# Side-chain changes in a minibinder against a Chitinophaga chagasin-domain protein

A loop tryptophan, with its broad indole ring, was the most distinctive residue of the site on the target, a proteinase inhibitor I42 chagasin domain-containing protein from Chitinophaga. All structures and outcomes below were predicted by a structural model and remain plausible but unverified.

Target sequence: MEVEVKEIKVGTSLPIILPGLGTAGFQWFFKADTEDFIDIKPYHYTVDSMLQQAGNSNDDVFLITGKAPGLTNVTFEQRRVWEKDGVAINTKNLAITVV

Starting minibinder, 91 residues: SELEKEFLEAVKEYFEENGVPRIEEEMPDAEELLRRLREARSLDEIIRVLEEYARRYEGMPYVRRQLEKMIEMAKEGKADLEERLRELAAQ

The predicted pose of the binder on its target:
């Protein structure tokens, strides 16, 4: 099991870019072991976003923002939207230390 | 069937939390879209509603593209549901 280790400062943000499948109803979902130290949100495009360019990537982007010093383990799982307890086809694990 | 209901509700929840929020600032009638998606009784109805809005917003490439992605997801859900129902019938 491979875990990526990241360090961010309080008040700064880290974009996590995860490869998409284009179609087929697969999306990335996340779990954090605590909500005390970071905030995780899907990045929502605006009209002025560079991700709105023609030929946009199918990648999912999440923005992790440090809220308070501490450690959070985050798991991202790629699975079908309609498979509530389905087996993920890809997983990414992060250990985020906020300083 | 229960499986059909599960697929439909999961798709609705995903569109409400992640699909429509991506375009709602550009879509004056986003609340109406959400209402129609919530009221839909099948994945076919979801697809028809989304196709209507994709036509309505044909002149806005970003919104149209996002709606088309939602349509593709709903069609994949329908295809997978149909495959699973066939598998259950063949037990």
């Amino acid at each position: 099991m491979e875990v990526e280790v990241k360090e961010i400062k309080v008040g700064t943000s880290l974009p996590i870019i995860l490869p998409g499948l284009g179609t087929a109803g697969f999306q990335w979902f996340f779990k954090a072991d605590t909500e005390d130290f970071i905030d995780i949100k899907p990045y929502h495009y605006t009209v002025d976003s560079m991700l709105q360019q023609a030929g946009n990537s199918n990648d999912d982007v999440f923005l992790i923002t440090g809220k308070a010093p501490g450690l959070t383990n985050v798991t991202f799982e790629q699975r079908r939207v309609w498979e509530k307890d389905g087996v993920a086809i890809n997983t990414k694990n992060l250990a985020i230390t906020v300083v | 069937s229960e499986l059909e209901k599960e697929f439909l509700e999961a798709v609705k929840e995903y569109f409400e939390e992640n699909g429509v929020p991506r375009i709602e600032e550009e879509m004056p009638d986003a609340e109406e879209l959400l209402r129609r998606l919530r009221e839909a009784r099948s994945l076919d109805e979801i697809i028809r509603v989304l196709e209507e809005y994709a036509r309505r917003y044909e002149g806005m490439p970003y919104v149209r593209r996002q709606l088309e992605k939602m349509i593709e997801m709903a069609k994949e859900g329908k295809a997978d549901l149909e495959e699973r129902l066939r598998e259950l019938a063949a037990q």

The binder met the target through helices 1 and 4. Each candidate carried one change and was compared with the current lead, the best design up to that point.

## 1. A10N

Binder Ala10, in helix 1, rested against target Trp82. The asparagine candidate scored above the starting design and became the current lead. Asn10 kept that contact, reached target Lys84 and hydrogen-bonded to the Trp82 backbone, probably satisfying an exposed polar group of the loop.

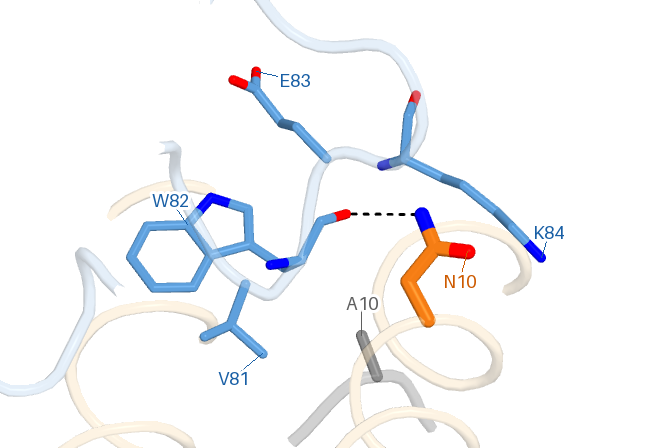
A10N beside target Trp82 and Lys84, with the old side chain gray, the new one orange and target residues blue. In every panel, a dashed line is a polar contact in that particular model; the text counts only contacts that most of the models share.

## 2. M73I

In helix 4, binder Met73 lay against target Ala24 and Gln27. Isoleucine outperformed it in silico and was carried forward. Ile73 touched target Ala24 and Val81, and its less flexible, branched side chain may have suited these small nonpolar residues.

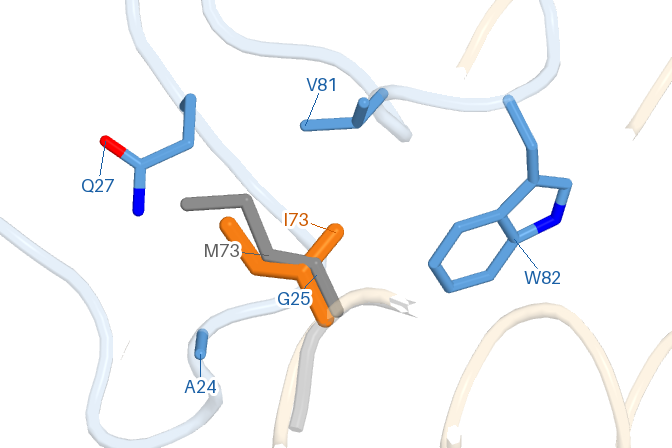
M73I with target Ala24, Gln27 and Val81.

## 3. G77R

Binder Gly77, in helix 4, only grazed target Trp82. With arginine there, the candidate scored far below the current lead. The complex could not be modelled reliably, so contacts offered no explanation, though a long side chain may have lacked room.

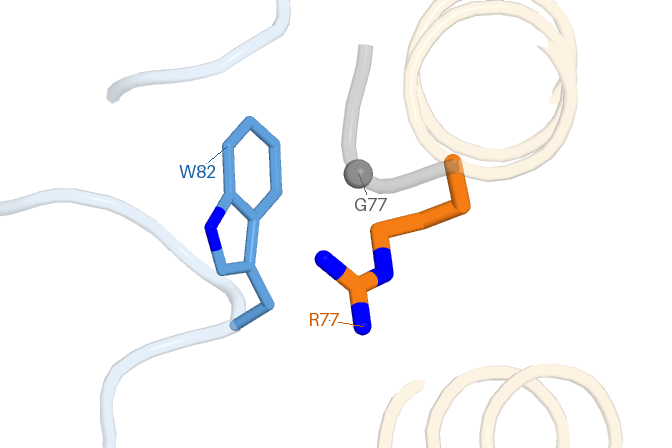
G77R next to target Trp82.

## 4. D80W

Asp80 of binder helix 4 contacted and hydrogen-bonded to target Trp82, near the like-charged target Glu83. The tryptophan candidate underperformed in silico. Trp80 lay against both residues without the hydrogen bond, which suggested that this bond mattered more than relieving the repulsion.

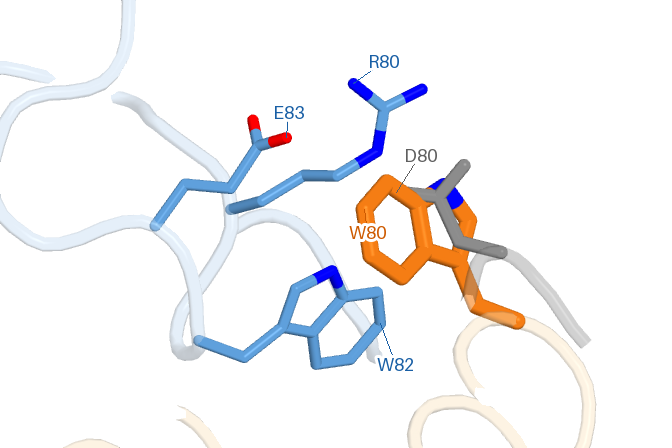
D80W among target Arg80, Trp82 and Glu83.

## 5. E76F

Binder Glu76, in helix 4, hydrogen-bonded to the target backbone at Ala24 and Gly25 and touched Trp82. Phenylalanine scored below the current lead. Its ring met target Thr23, Ala24 and Trp82, but this packing apparently could not replace the hydrogen bonds.

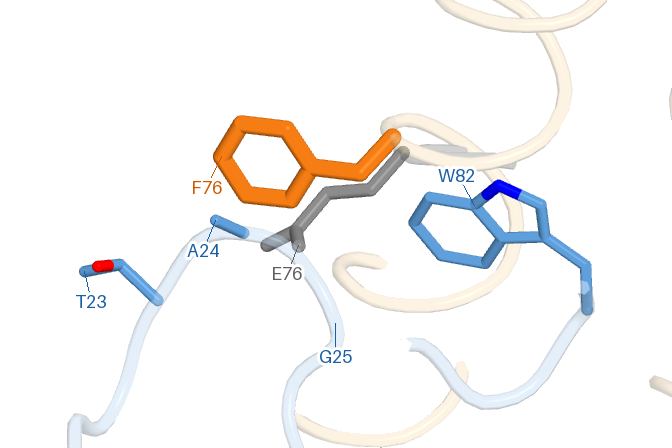
E76F with target Thr23, Ala24, Gly25 and Trp82.

## 6. P21H

Binder Pro21, in helix 1, brushed target His44. Histidine scored about level with the current lead. It found no lasting partner, so there was probably little to gain or lose.

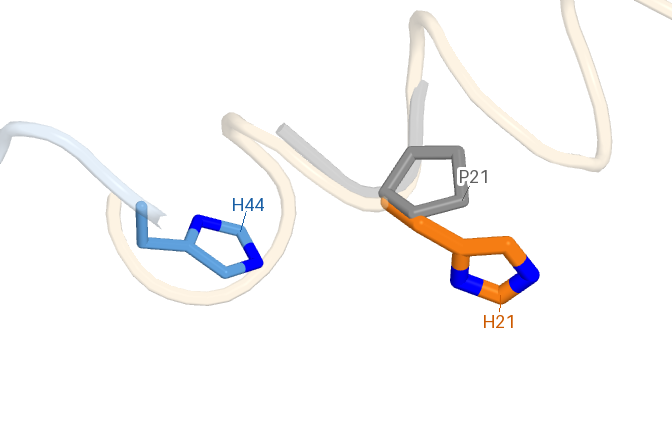
P21H near target His44.

## 7. E26T

Further along helix 1, binder Glu26 made marginal contact with target Thr46. Threonine left the outcome essentially unchanged. Thr26 skimmed target Val47 instead, as might be expected at the rim of an interface.

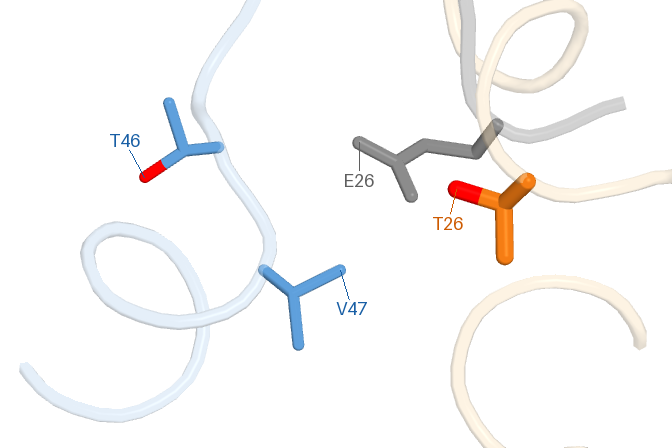
E26T beside target Thr46 and Val47.

## 8. N10I

Binder Asn10 touched target Trp82 and Lys84 and hydrogen-bonded to the Trp82 backbone. Isoleucine underperformed it in silico. Ile10 retained the packing but lacked the bond, and binder Glu13 lost its salt bridge to Lys84. As with alanine, a nonpolar side chain seemed insufficient here.

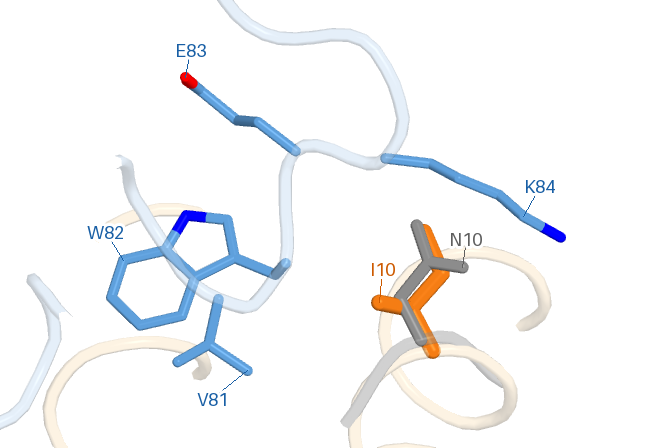
N10I against the target loop from Val81 to Lys84.

## 9. P21L

Leucine replaced binder Pro21, which lightly contacted target His44. The candidate scored on a par with the current lead. Leu21 made equally faint contact, so its added nonpolar surface probably went unused.

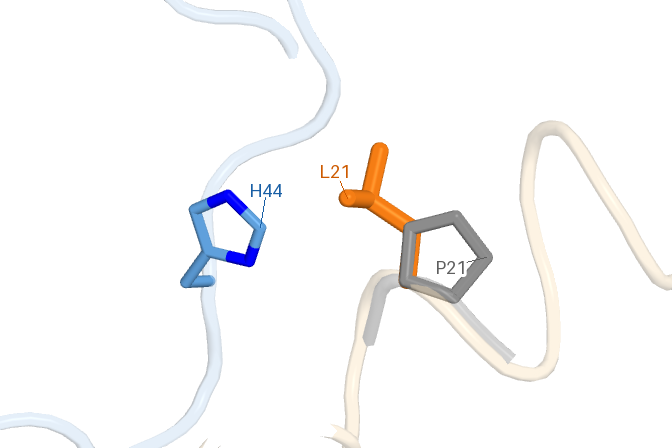
P21L alongside target His44.

## 10. V11R

Binder Val11, in helix 1, sat against target Trp82. The change to arginine scored far below the current lead. No dependable binding arrangement emerged, leaving only the conjecture that a long, charged group fitted poorly beside the indole.

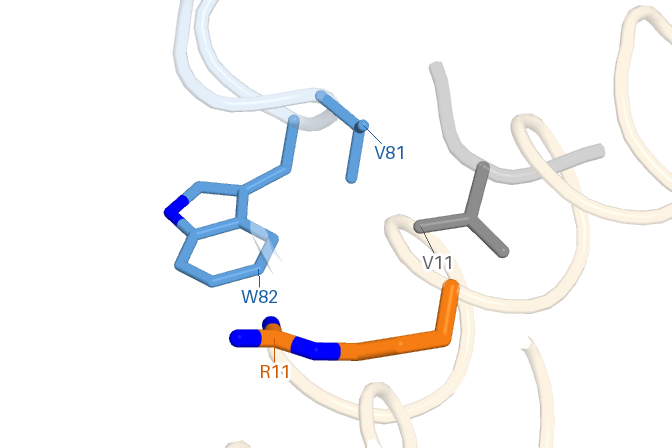
V11R with target Val81 and Trp82.

## 11. E26Q

Binder Glu26, just within reach of target Thr46, became glutamine. The two versions performed about equally in silico. Gln26 held no consistent contact, suggesting that the charge here contributed little.

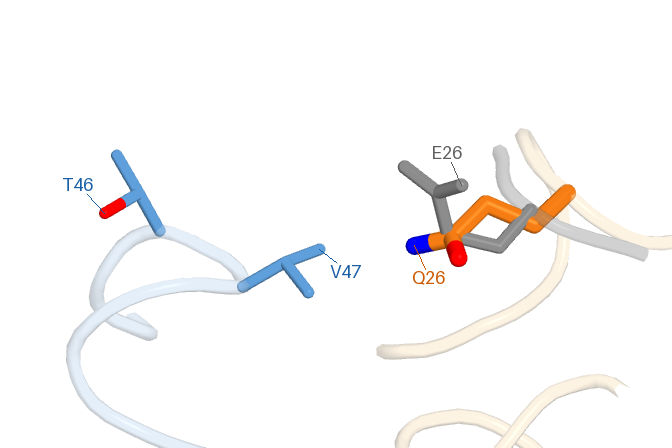
E26Q near target Thr46 and Val47.

## 12. R84D

Arg84 of binder helix 4 formed a salt bridge with target Glu83 but lay near the positive target Arg80. Aspartate scored much the same. Asp84 gave up the bridge and sat near the like-charged Glu83, a cost perhaps offset by ending the repulsion from Arg80.

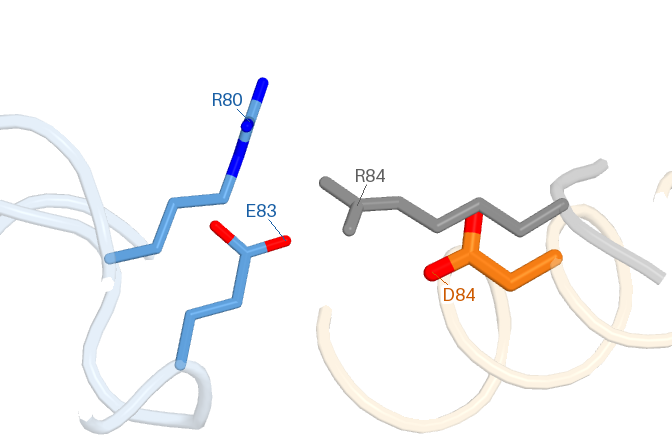
R84D with target Arg80 and Glu83.

## 13. E72D

Binder Glu72, in helix 4, leaned on target Ala24. Shortening it to aspartate made no appreciable difference in silico. Asp72 scarcely reached Ala24, but binder Glu76 now touched that residue and binder Lys69 hydrogen-bonded to target Gln27, possibly compensating.

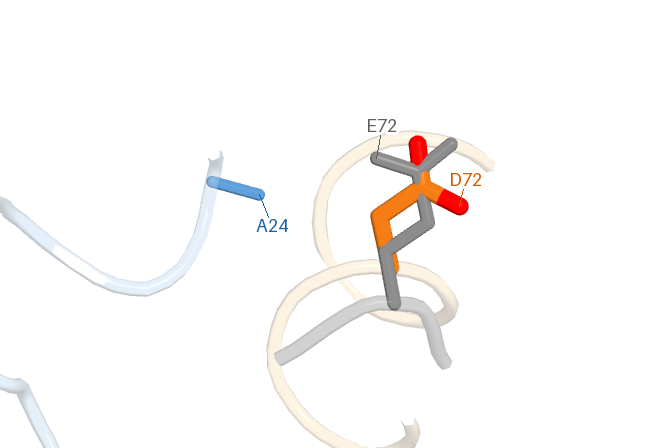
E72D beside target Ala24.

## 14. V11I

Binder Val11, in contact with target Trp82, was enlarged to isoleucine. The candidate roughly matched the current lead, which was retained. Ile11 met the same residue, so either branched hydrophobic side chain appeared adequate.

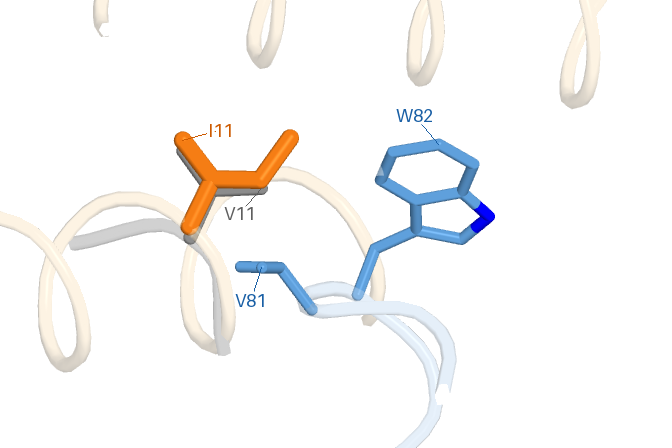
V11I next to target Val81 and Trp82.

## 15. N18Q

Binder Asn18, in helix 1, had only a glancing contact with target Pro42. Glutamine scored above the current lead and joined A10N and M73I. Gln18 hydrogen-bonded to the backbone of target Trp28 and lay against target Phe62, its extra methylene probably supplying the reach to these strands. Nearby, binder Pro21 and Arg22 gained backbone hydrogen bonds to target His44 and Tyr45, respectively.

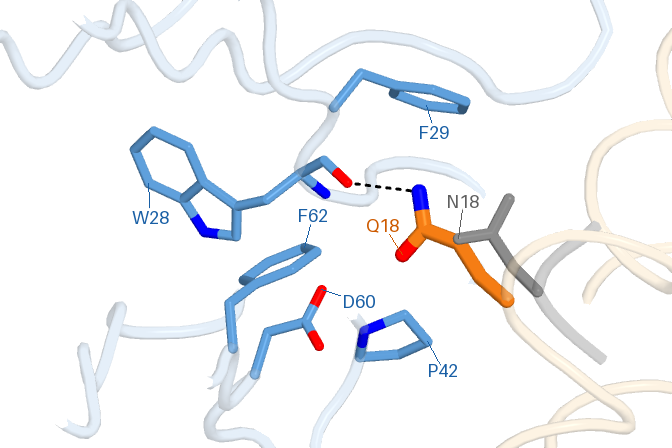
N18Q among target Trp28, Pro42 and Phe62.

## 16. K69Y

Lys69 of binder helix 4 donated a hydrogen bond to target Gln27. In silico, tyrosine underperformed the current lead. Tyr69 still bonded to Gln27 and packed against it and target Ala24, but binder Pro21 and Arg22 lost hydrogen bonds to target His44, Tyr45 and Val61. The ring may have shifted the binder at the expense of helix 1.

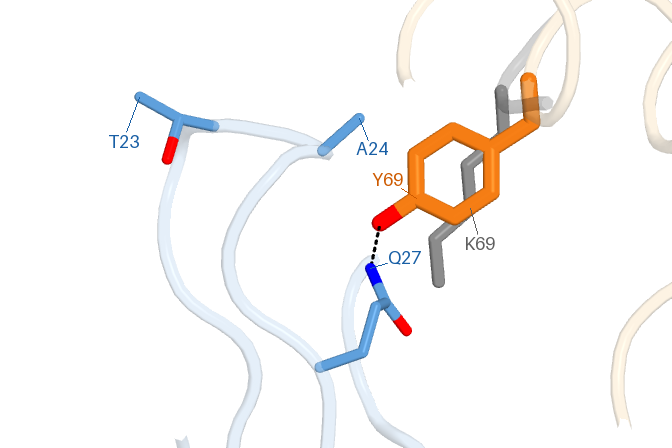
K69Y with target Ala24 and Gln27.

## 17. E76Y

Binder Glu76 bonded to the target backbone at Ala24 and Gly25 while touching Ala24 and Trp82. The tyrosine candidate scored below the current lead. Like phenylalanine, Tyr76 contacted target Thr23, Ala24 and Trp82 without those bonds, supporting the inference that this loop preferred a carboxylate.

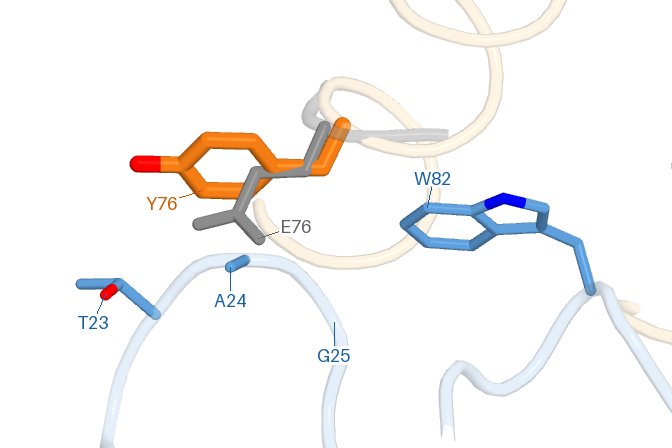
E76Y beside target Thr23, Ala24, Gly25 and Trp82.

## 18. R22M

Binder Arg22, in helix 1, formed a salt bridge with target Asp60, lay against target Pro42 and Tyr45, and hydrogen-bonded to the target backbone at Tyr45 and Val61. Methionine underperformed in silico by a wide margin. Only the Pro42 contact survived, and binder Gln18 left target Phe62. Arginine's polar interactions had probably anchored this part of the helix.

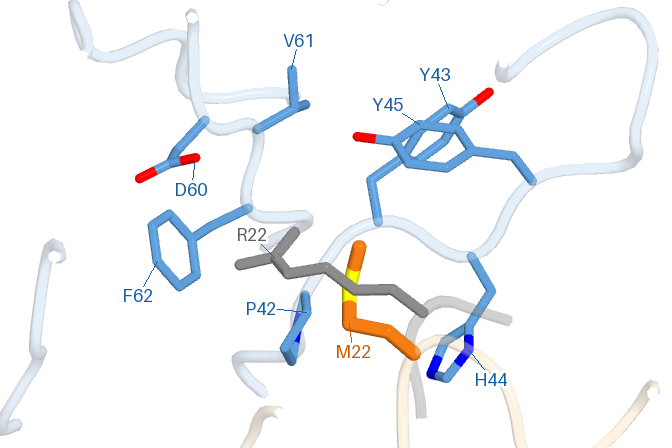
R22M among target Pro42, Tyr45, Asp60 and Val61.

## 19. R22A

Binder Arg22, with its links to target Pro42, Tyr45, Asp60 and Val61, was trimmed to alanine. This candidate scored below the current lead. Ala22 merely grazed target Pro42 and His44. Binder Lys69 took up a salt bridge with Asp60, which may explain why alanine cost less than methionine.

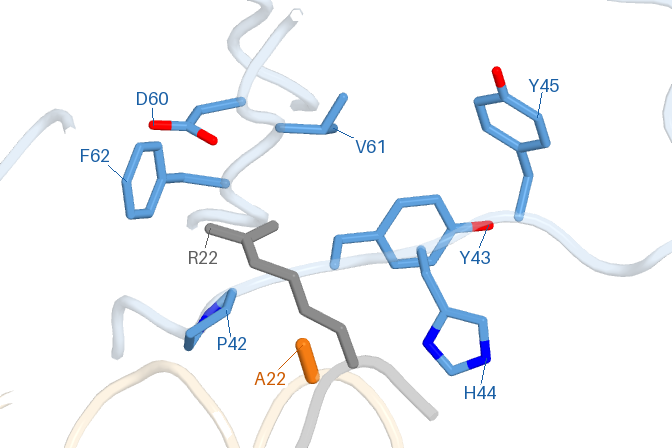
R22A with target Pro42, His44, Tyr45 and Asp60.

## Final design and the target's preferences

The best design overall was candidate 15, which combined A10N, M73I and N18Q. It scored far above the start, and its interface was predicted with confidence.

Final sequence: SELEKEFLENVKEYFEEQGVPRIEEEMPDAEELLRRLREARSLDEIIRVLEEYARRYEGMPYVRRQLEKMIEIAKEGKADLEERLRELAAQ

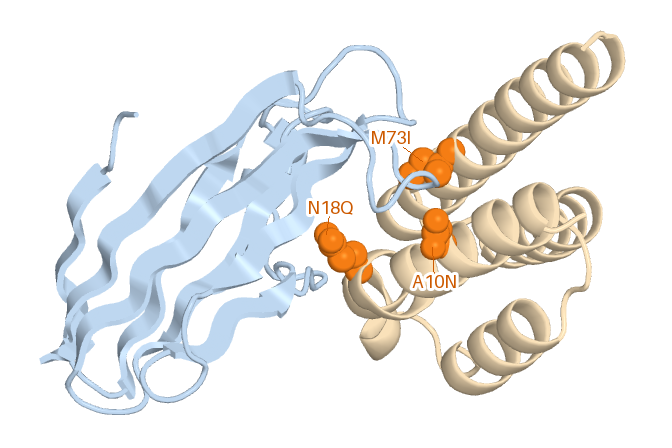
The final complex, with the target pale blue, the binder pale orange and the side chains changed by A10N, N18Q and M73I as orange spheres.

The predictions favored surrounding target Trp82 with both packing and hydrogen bonds. On the binder, that meant Phe7, valine or isoleucine at 11, asparagine at 10 and aspartate at 80. Isoleucine at 73 suited the adjacent nonpolar patch, while binder Tyr14, never varied, contacted target Gln27, Phe29 and Val81.

They also favored polar side chains able to reach the target backbone: glutamine at 18, glutamate at 76 and arginine at 22, which additionally paired with target Asp60. Binder positions 21, 26, 72 and 84 tolerated the changes tried. The predictions argued against arginine at 11 or 77, against aromatic rings at 69, 76 or 80, and against nonpolar replacements for Asn10 or Arg22.